Mutational analysis of a minibinder against a SnoaL-like domain-containing protein

The target is a SnoaL-like domain-containing protein from Streptosporangiaceae.

Target sequence: MSDYWSIKRRLAEAINNHDLHRVLEAFSPDAVVVSPSGVAEGREQIAWLYEQTFKSFPDYHLTTWFEAVGCQAPMMVEWTATGTHLGPLLLPDGRELQATGRPITIRGTCASFVEDGRIKTHREYYDQLELYTQLGMCLTEAGRAAA

Starting binder sequence: SRRDVIERAIRALRKMGIRDVYDLPRERRKEFRAFLRELREILKENPESLSFDEILDLLERAFREAGFENIRLRRLARKALDIVRGIFEEAERR

In silico complex, binder last:
Amino acid sequence: MSDYWSIKRRLAEAINNHDLHRVLEAFSPDAVVVSPSGVAEGREQIAWLYEQTFKSFPDYHLTTWFEAVGCQAPMMVEWTATGTHLGPLLLPDGRELQATGRPITIRGTCASFVEDGRIKTHREYYDQLELYTQLGMCLTEAGRAAA
Amino acid sequence: SRRDVIERAIRALRKMGIRDVYDLPRERRKEFRAFLRELREILKENPESLSFDEILDLLERAFREAGFENIRLRRLARKALDIVRGIFEEAERR
């Protein structure tokens, strides 16, 4: 039981120090991260995801609320992430949004399944529209870019 | 620059291997990612004397040689080529 809280705290600290090595230590070698950003399998893909986040937001900061909803697996937390868009951000359509200088504040939740003292499956839930509108983008109907 | 455009294409393909696989079974995800890796190697190792069109021809050849039988994989692989083409076309309009 205490291992779950120490793992989550250690991961949050690693993220906030932008310490990729320590971020990956929280995950099992074959861990899976499922999020609005996609499916990352294994430490190599997970590392790439965090690298991109730190590149786009060099001051990325995660505040986690370790308020448990059930003290058993999966470990559920709520979080807030802040940052400033100071590096390139690759969009799903292949475009690259150059640094806008805009601040972000996004909120979400995650669920983690721990095995053998490491995260095996990590699921993130957050609103991408909240993120993109803060960066100056807006929702458009399908097919508008095709014109 | 040409180097920057190539690097954008490489990053886009790497991101696609994470973002665009959520509805694929595990073995199909591995297949698709292997194909994307091949495309990235073609992008990394081409001489600077090749035009963007010539690079696209090499990528198209790799797509044909992969011979994906699964319709979803074929569609995703084509999308990968379309993304690179879009990046190259944007750079040439400049």
């Amino acid at each position: 039981m205490s291992d779950y809280w120490s793992i989550k705290r250690r991961l949050a600290e690693a993220i906030n120090n932008h310490d990729l090595h320590r971020v990956l230590e929280a995950f099992s070698p074959d861990a899976v991260v499922v999020s609005p950003s996609g499916v990352a399998e294994g430490r190599e893909q997970i590392a790439w995801l965090y690298e991109q986040t730190f590149k786009s937001f060099p001051d990325y900061h995660l505040t986690t609320w370790f308020e448990a909803v059930g003290c058993q697996a999966p470990m559920m937390v709520e979080w807030t992430a802040t940052g400033t868009h100071l590096g390139p951000l690759l969009l799903p359509d292949g475009r690259e949004l150059q640094a806008t200088g805009r601040p972000i504040t996004i909120r979400g939740t995650c669920a983690s399944f721990v095995e053998d003292g490491r995260i095996k499956t990590h699921r993130e839930y957050y609103d991408q529209l909240e993120l993109y509108t803060q960066l100056g983008m807006c929702l458009t109907e399908a097919g508008r870019a095709a014109a | 620059s040409r180097r920057d455009v190539i690097e954008r294409a490489i990053r886009a393909l790497r991101k696609m291997g994470i973002r665009d696989v959520y509805d694929l079974p595990r073995e199909r995800r591995k297949e698709f990612r292997a194909f994307l890796r091949e495309l990235r190697e073609i992008l990394k190792e081409n001489p600077e004397s090749l035009s963007f069109d010539e690079i696209l021809d090499l990528l198209e050849r790799a797509f044909r040689e992969a011979g994906f039988e699964n319709i979803r994989l074929r569609r995703l692989a084509r999308k990968a080529l379309d993304i690179v083409r879009g990046i190259f076309e944007e750079a040439e309009r400049r």

All structures and binding outcomes described here are computed predictions, not measurements.

The first variant changes the binder from R to V at position 19 and R to F at position 26, and in simulations it binds less favorably than the starting design. Binder R19, on helix 1, hydrogen bonds to the backbone of target P36 and rests against target P92, while binder R26, on helix 2, only grazes target E41. Valine cannot form that side-chain bond, which may explain the loss, but the variant has no reliable modelled placement. The starting sequence remains the working design.

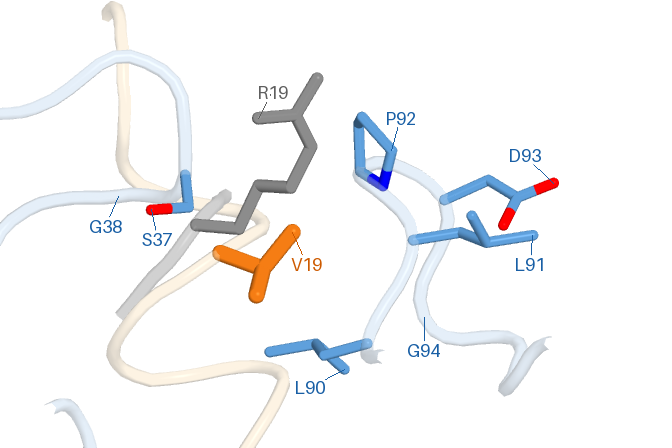
R to V at position 19 near target S37, G38 and P92, with the old side chain gray, the new one orange and target residues blue. Each close-up shows one of several predicted models, with close polar atoms joined by dashes; the description keeps to bonds found in a majority of the models.

Mutating R to M at position 33 and I to M at position 83 is predicted to be strongly detrimental to binding. From helix 2, binder R33 forms a salt bridge with target E41 and hydrogen bonds to target Q45 and the V39 backbone. Methionine offers length without the charge or hydrogen bond donors. Its new contacts are uncertain, but position 33 is the likelier cause, since binder I83, on helix 4, hardly reaches the target.

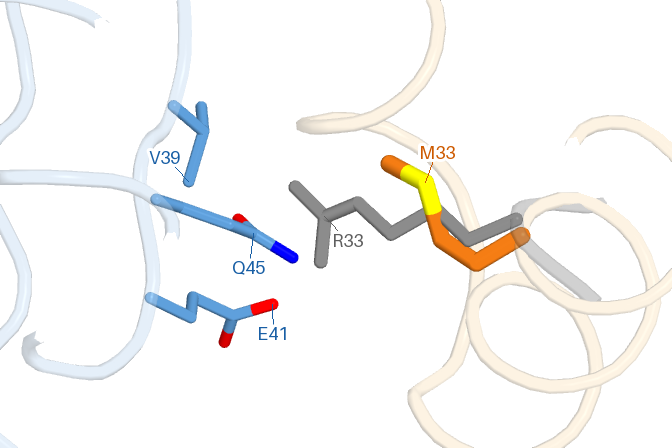
R to M at position 33, overlaid on the earlier pose, with target V39, E41 and Q45.

With R to Q at position 8, R to L at positions 11 and 14, and R to I at position 29, computed binding strength is far lower than for the working design. Binder R8 and R11, on helix 1, pair with target E96, binder R14 lies against target W48, and binder R29, on helix 2, pairs with target E41. No dependable pose emerges, plausibly because the neutral replacements cannot form salt bridges.

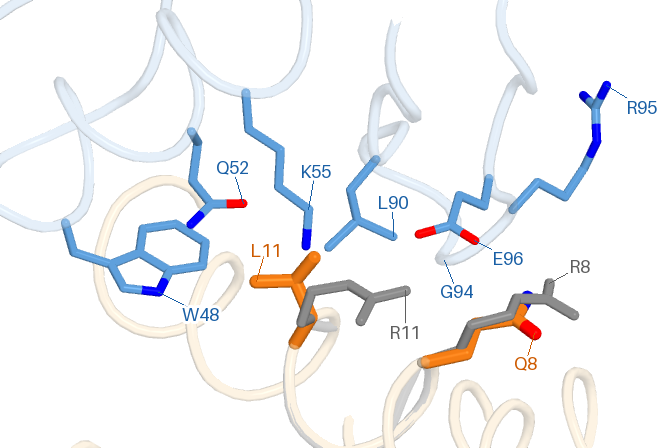
R to L at position 11 and R to Q at position 8, overlaid on the earlier pose, with target W48, L90 and E96.

A variant carrying R to Y at position 11, K to V at position 15, R to V at position 33 and I to Y at position 87 is expected to leave the binder less able to bind. Binder K15 originally touches target W48 and L90 and hydrogen bonds to the L90 backbone, while binder I87 meets target G94. The new arrangement is unresolved, although losing the salt bridges of binder R11 and R33 may contribute.

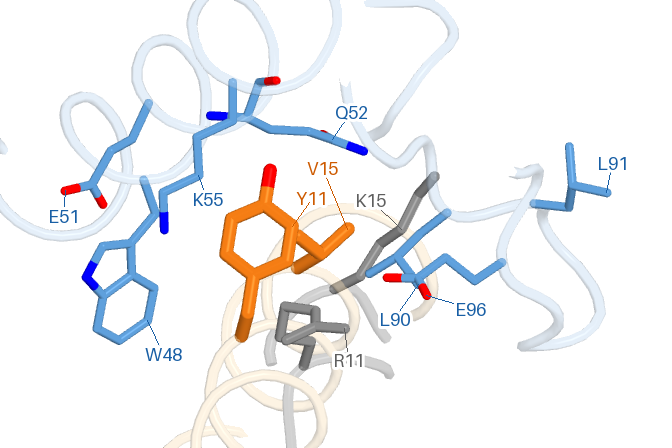
R to Y at position 11 and K to V at position 15, with target W48, L90 and E96.

In simulations, the variant with R to N at position 26 and R to L at position 33 binds much less favorably than the working design. Leucine cannot reproduce the polar bonds from binder R33 to target V39, E41 and Q45. This probably matters more than the marginal contact of binder R26, though the complex is too uncertain to confirm it.

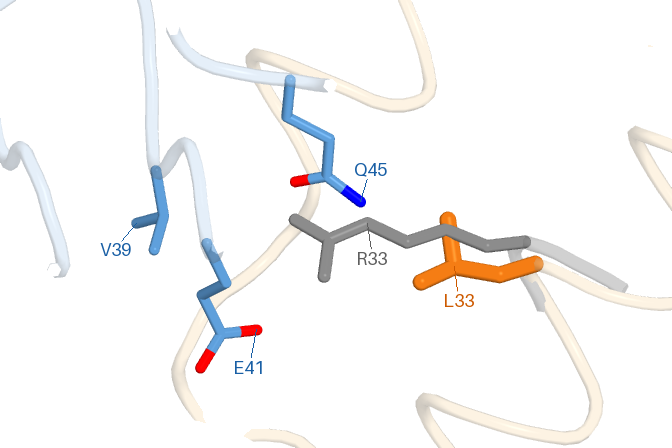
R to L at position 33, overlaid on the earlier pose, with target V39, E41 and Q45.

For predicted binding, R to Y at position 8 together with R to A at position 33 is highly detrimental. The mutations remove salt bridges to target E96 and E41, respectively, and alanine is too short to fill the space arginine leaves. The binder finds no clear position, perhaps because helices 1 and 2 lose anchors together.

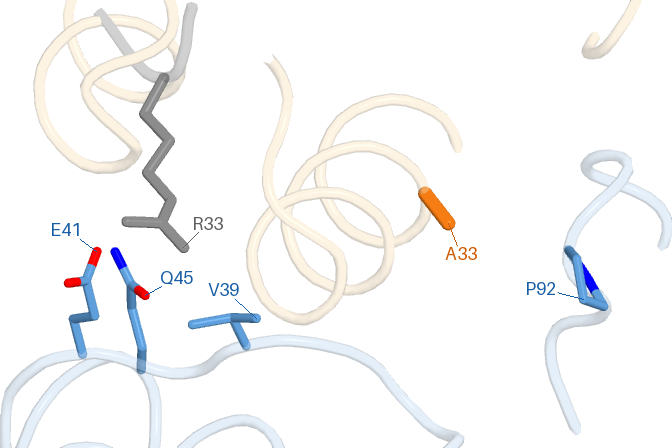
R to A at position 33, overlaid on the earlier pose, with target V39, E41 and Q45.

After R to M at position 19 and R to S at position 29, modelled binding strength seems far lower than for the working design. Methionine cannot donate arginine's hydrogen bond to target P36, and serine cannot form a salt bridge with target E41. The placement is doubtful even with binder R33 intact, suggesting that R33 alone is insufficient.

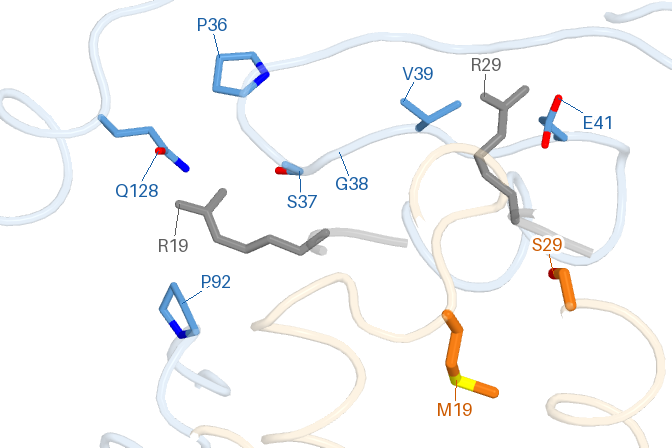
R to M at position 19 and R to S at position 29, overlaid on the earlier pose, with target P36, E41 and P92.

Combining R to E at position 11, A to Y at position 12, and R to Y at positions 14 and 33 is predicted to leave the binder less able to bind. Glutamate at position 11 could repel target E96, while the tyrosines replace binder A12 beside target L90, binder R14 beside target W48 and binder R33 beside target E41. Without a trustworthy structure, it is unclear where the new rings sit.

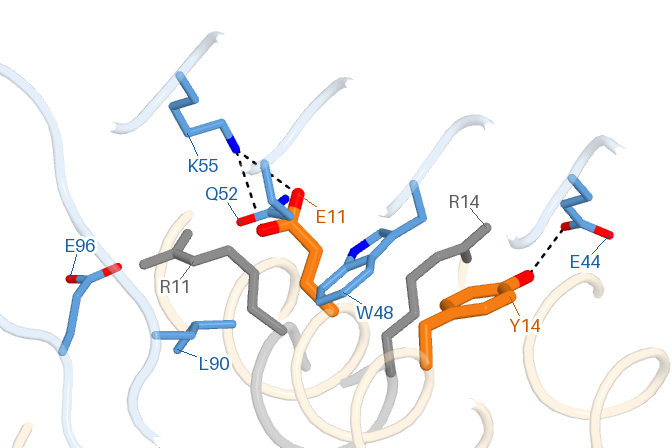
R to E at position 11 and R to Y at position 14, with target E44, W48 and E96.

The variant with A to D at position 12, R to I at position 19, Y to E at position 22 and R to H at position 26 binds much less favorably in simulations. Its pose is undetermined. Binder Y22 and R26 have only glancing contacts beforehand, so likelier causes are the charge introduced beside hydrophobic target L90 and the lost hydrogen bond from binder R19.

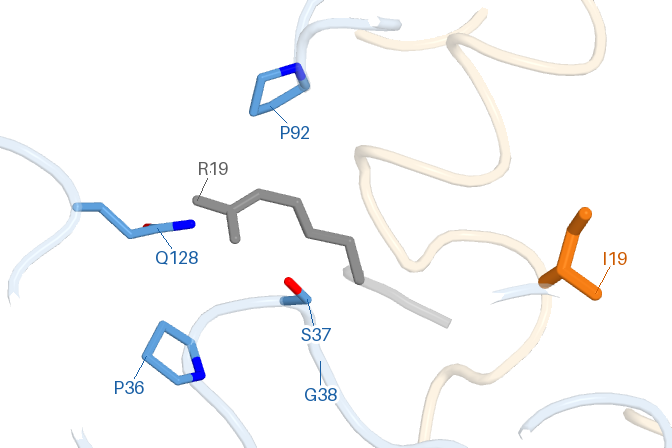
R to I at position 19, overlaid on the earlier pose, with target P36, S37 and P92.

As far as predicted binding goes, A to V at position 12 with K to L at position 15 is beneficial. Binder V12 keeps alanine's contact with target L90 and also reaches target G94. Binder L15 gives up lysine's hydrogen bond to the target backbone but still lies against target W48 and L90. These nonpolar target residues appear to suit hydrophobic partners on helix 1, although neither mutation is tested alone. Both enter the working design.

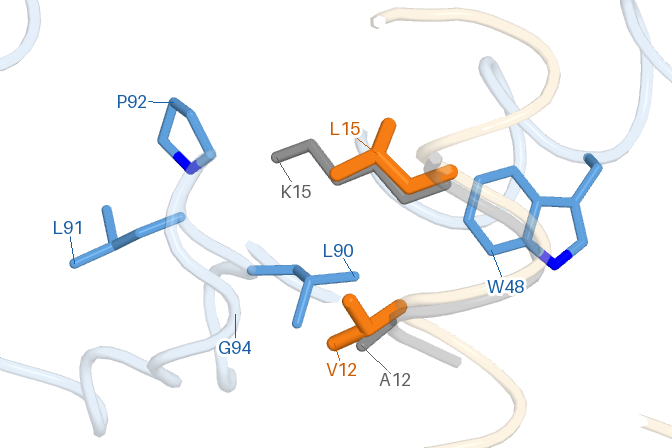
K to L at position 15 and A to V at position 12, with target W48, L90 and G94.

With G to K at position 17 and R to Q at position 33, computed binding strength falls far below that of the new working design. Binder G17 sits just within reach of target V39 and Q45, where lysine may be crowded. Glutamine can hydrogen bond but lacks the charge to pair with target E41. Both explanations are tentative, as the variant cannot be placed reliably.

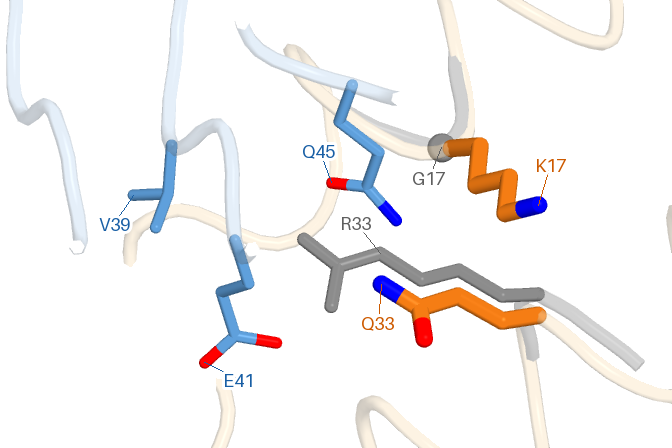
R to Q at position 33 and G to K at position 17, with target V39, E41 and Q45.

Introducing R to H at position 8, R to K at positions 11 and 37, and D to G at position 23 is expected to leave the binder better able to bind. Binder R8 by now only rests against target E96, whereas H8 hydrogen bonds to the backbone of target G94. Binder K11 preserves the salt bridge with target E96, and positions 23 and 37 have no stable target contact before or after. Elsewhere, binder R19 gains a hydrogen bond to the target P92 backbone, and binder V12 loses contact with target L90. The added bonds may account for the gain, and all four mutations are carried forward.

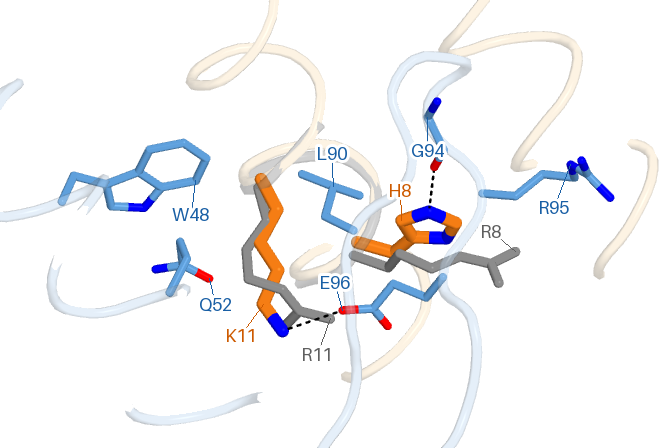
R to K at position 11 and R to H at position 8, with target G94, R95 and E96.

In simulations, a variant with R to E at position 14, L to S at position 15, I to F at position 18 and V to R at position 21 binds far less favorably than the working design. Binder I18 nestles among target G38, V39, A40, Q45, W48 and L49, with a backbone hydrogen bond to V39, and phenylalanine may not fit there. Glutamate reverses the charge of binder R14, now paired with target E44, while serine removes nonpolar surface facing target W48 and L90. Binder V21 is peripheral. No credible pose distinguishes these effects.

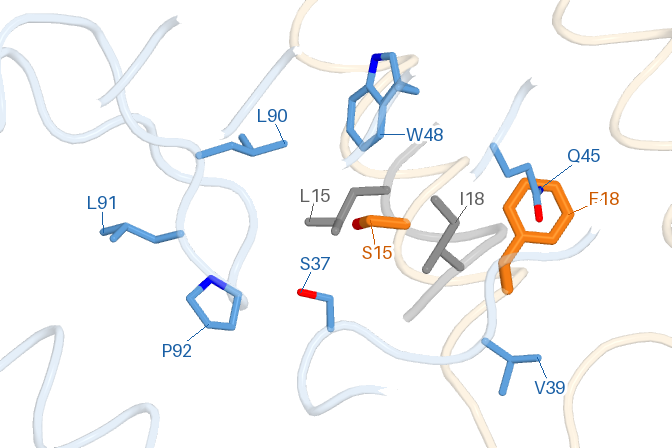
I to F at position 18 and L to S at position 15, overlaid on the earlier pose, with target V39, W48 and L90.

The combination of V to I at position 12, L to V at position 15, G to A at position 17 and I to V at position 18 is predicted to be severely detrimental. Shortening binder L15 and I18 may loosen packing around target W48, while enlarging binder V12 and G17 may crowd target G94 and Q45. The resulting geometry is uncertain, but so large an effect from conservative mutations suggests that shape matters as well as hydrophobicity.

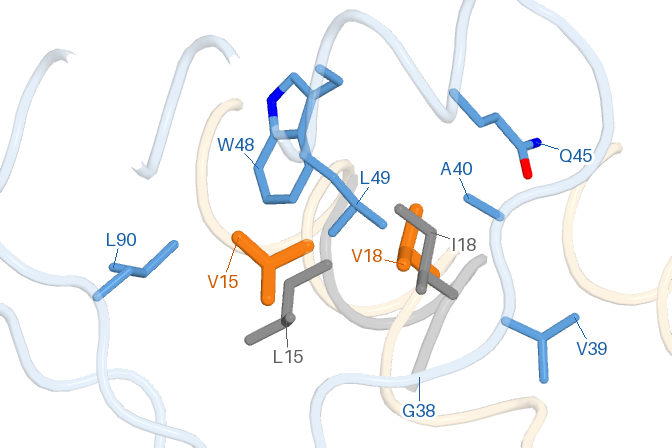
I to V at position 18 and L to V at position 15, with target V39, W48, L49 and L90.

For Y to K at position 22 with R to I at position 40, modelled binding strength seems higher than for the working design. Binder Y22, in a loop, leans on target V39, whereas K22 has no persistent contact, and neither residue at binder position 40 steadily engages the target. The backbone of binder G17 gains a hydrogen bond to target Q45, while binder R14 loses its salt bridge with target E44. These contacts do not clearly explain the improvement. Both mutations join the working design.

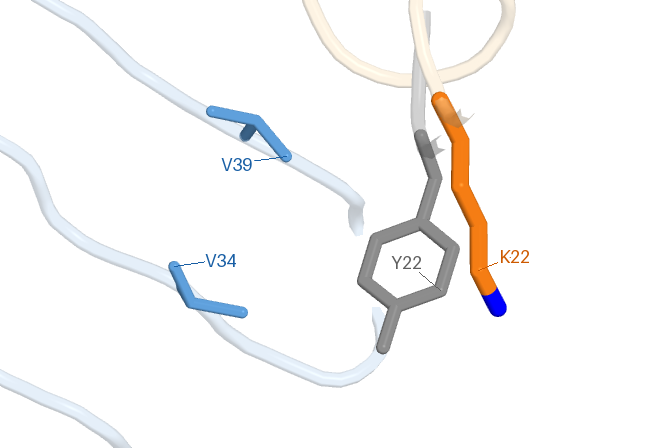
Y to K at position 22, with target V34 and V39.

Changing K to W at position 11, R to Q at position 14, R to L at position 19 and R to K at position 29 is expected to leave the binder much less able to bind. The binder adopts a different pose. Its W11 leaves target E96 for a patch including V39, W48 and L49, and its Q14 moves from target W48 to V39, E41 and Q45. Binder L19 and K29 no longer hold target P92 and E41. The new contacts apparently fail to compensate for those lost, and the mutations are not kept.

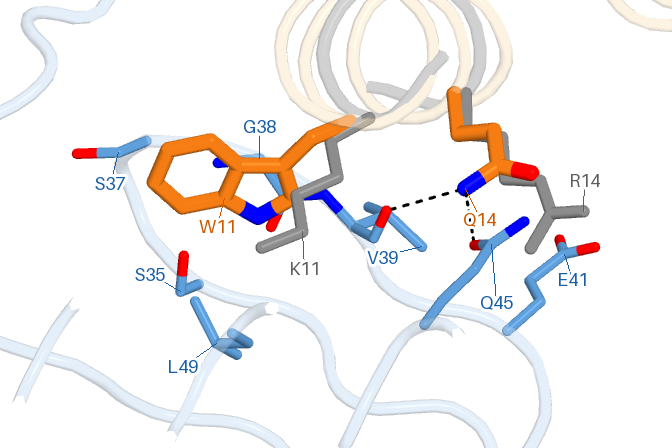
K to W at position 11 and R to Q at position 14, with the old binder overlaid on the new pose beside target V39, E41 and Q45.

The best design overall carries H8, K11, V12, L15, K22, G23, K37 and I40 as its changes from the start. Its predicted binding is far better than that of the starting design, and its interface is modelled with confidence.

Final binder sequence: SRRDVIEHAIKVLRLMGIRDVKGLPRERRKEFRAFLKELIEILKENPESLSFDEILDLLERAFREAGFENIRLRRLARKALDIVRGIFEEAERR

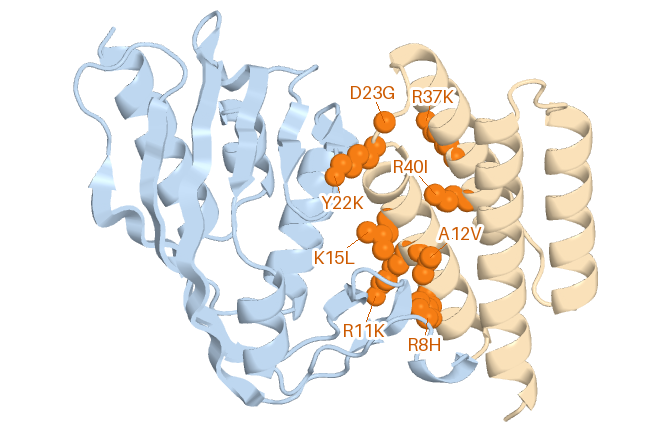
The whole final complex, with the target pale blue, the binder pale orange and side chains that differ from the start as orange spheres.

The predictions favor a closely fitted nonpolar face on binder helix 1, with isoleucine at position 18 among target V39, A40, W48 and L49, leucine at 15 against target L90, and valine at 12 against target G94. Glycine at 17 lets the binder backbone approach target Q45. Around this face, they favor histidine at 8 and arginine at 19 to bond with the target backbone at G94 and P92, arginine at 14 against target W48, and a positive side chain at 11 for target E96. On helix 2, arginines at 29 and 33 pair with target E41, and every variant replacing binder R33 is predicted to bind worse. Because mutations always come in groups, these individual preferences remain inferences. Taken together, the predictions argue against neutralizing or reversing the binder's interface charges, placing acidic or small polar residues beside target L90, and resizing the side chains at binder positions 15, 17 and 18.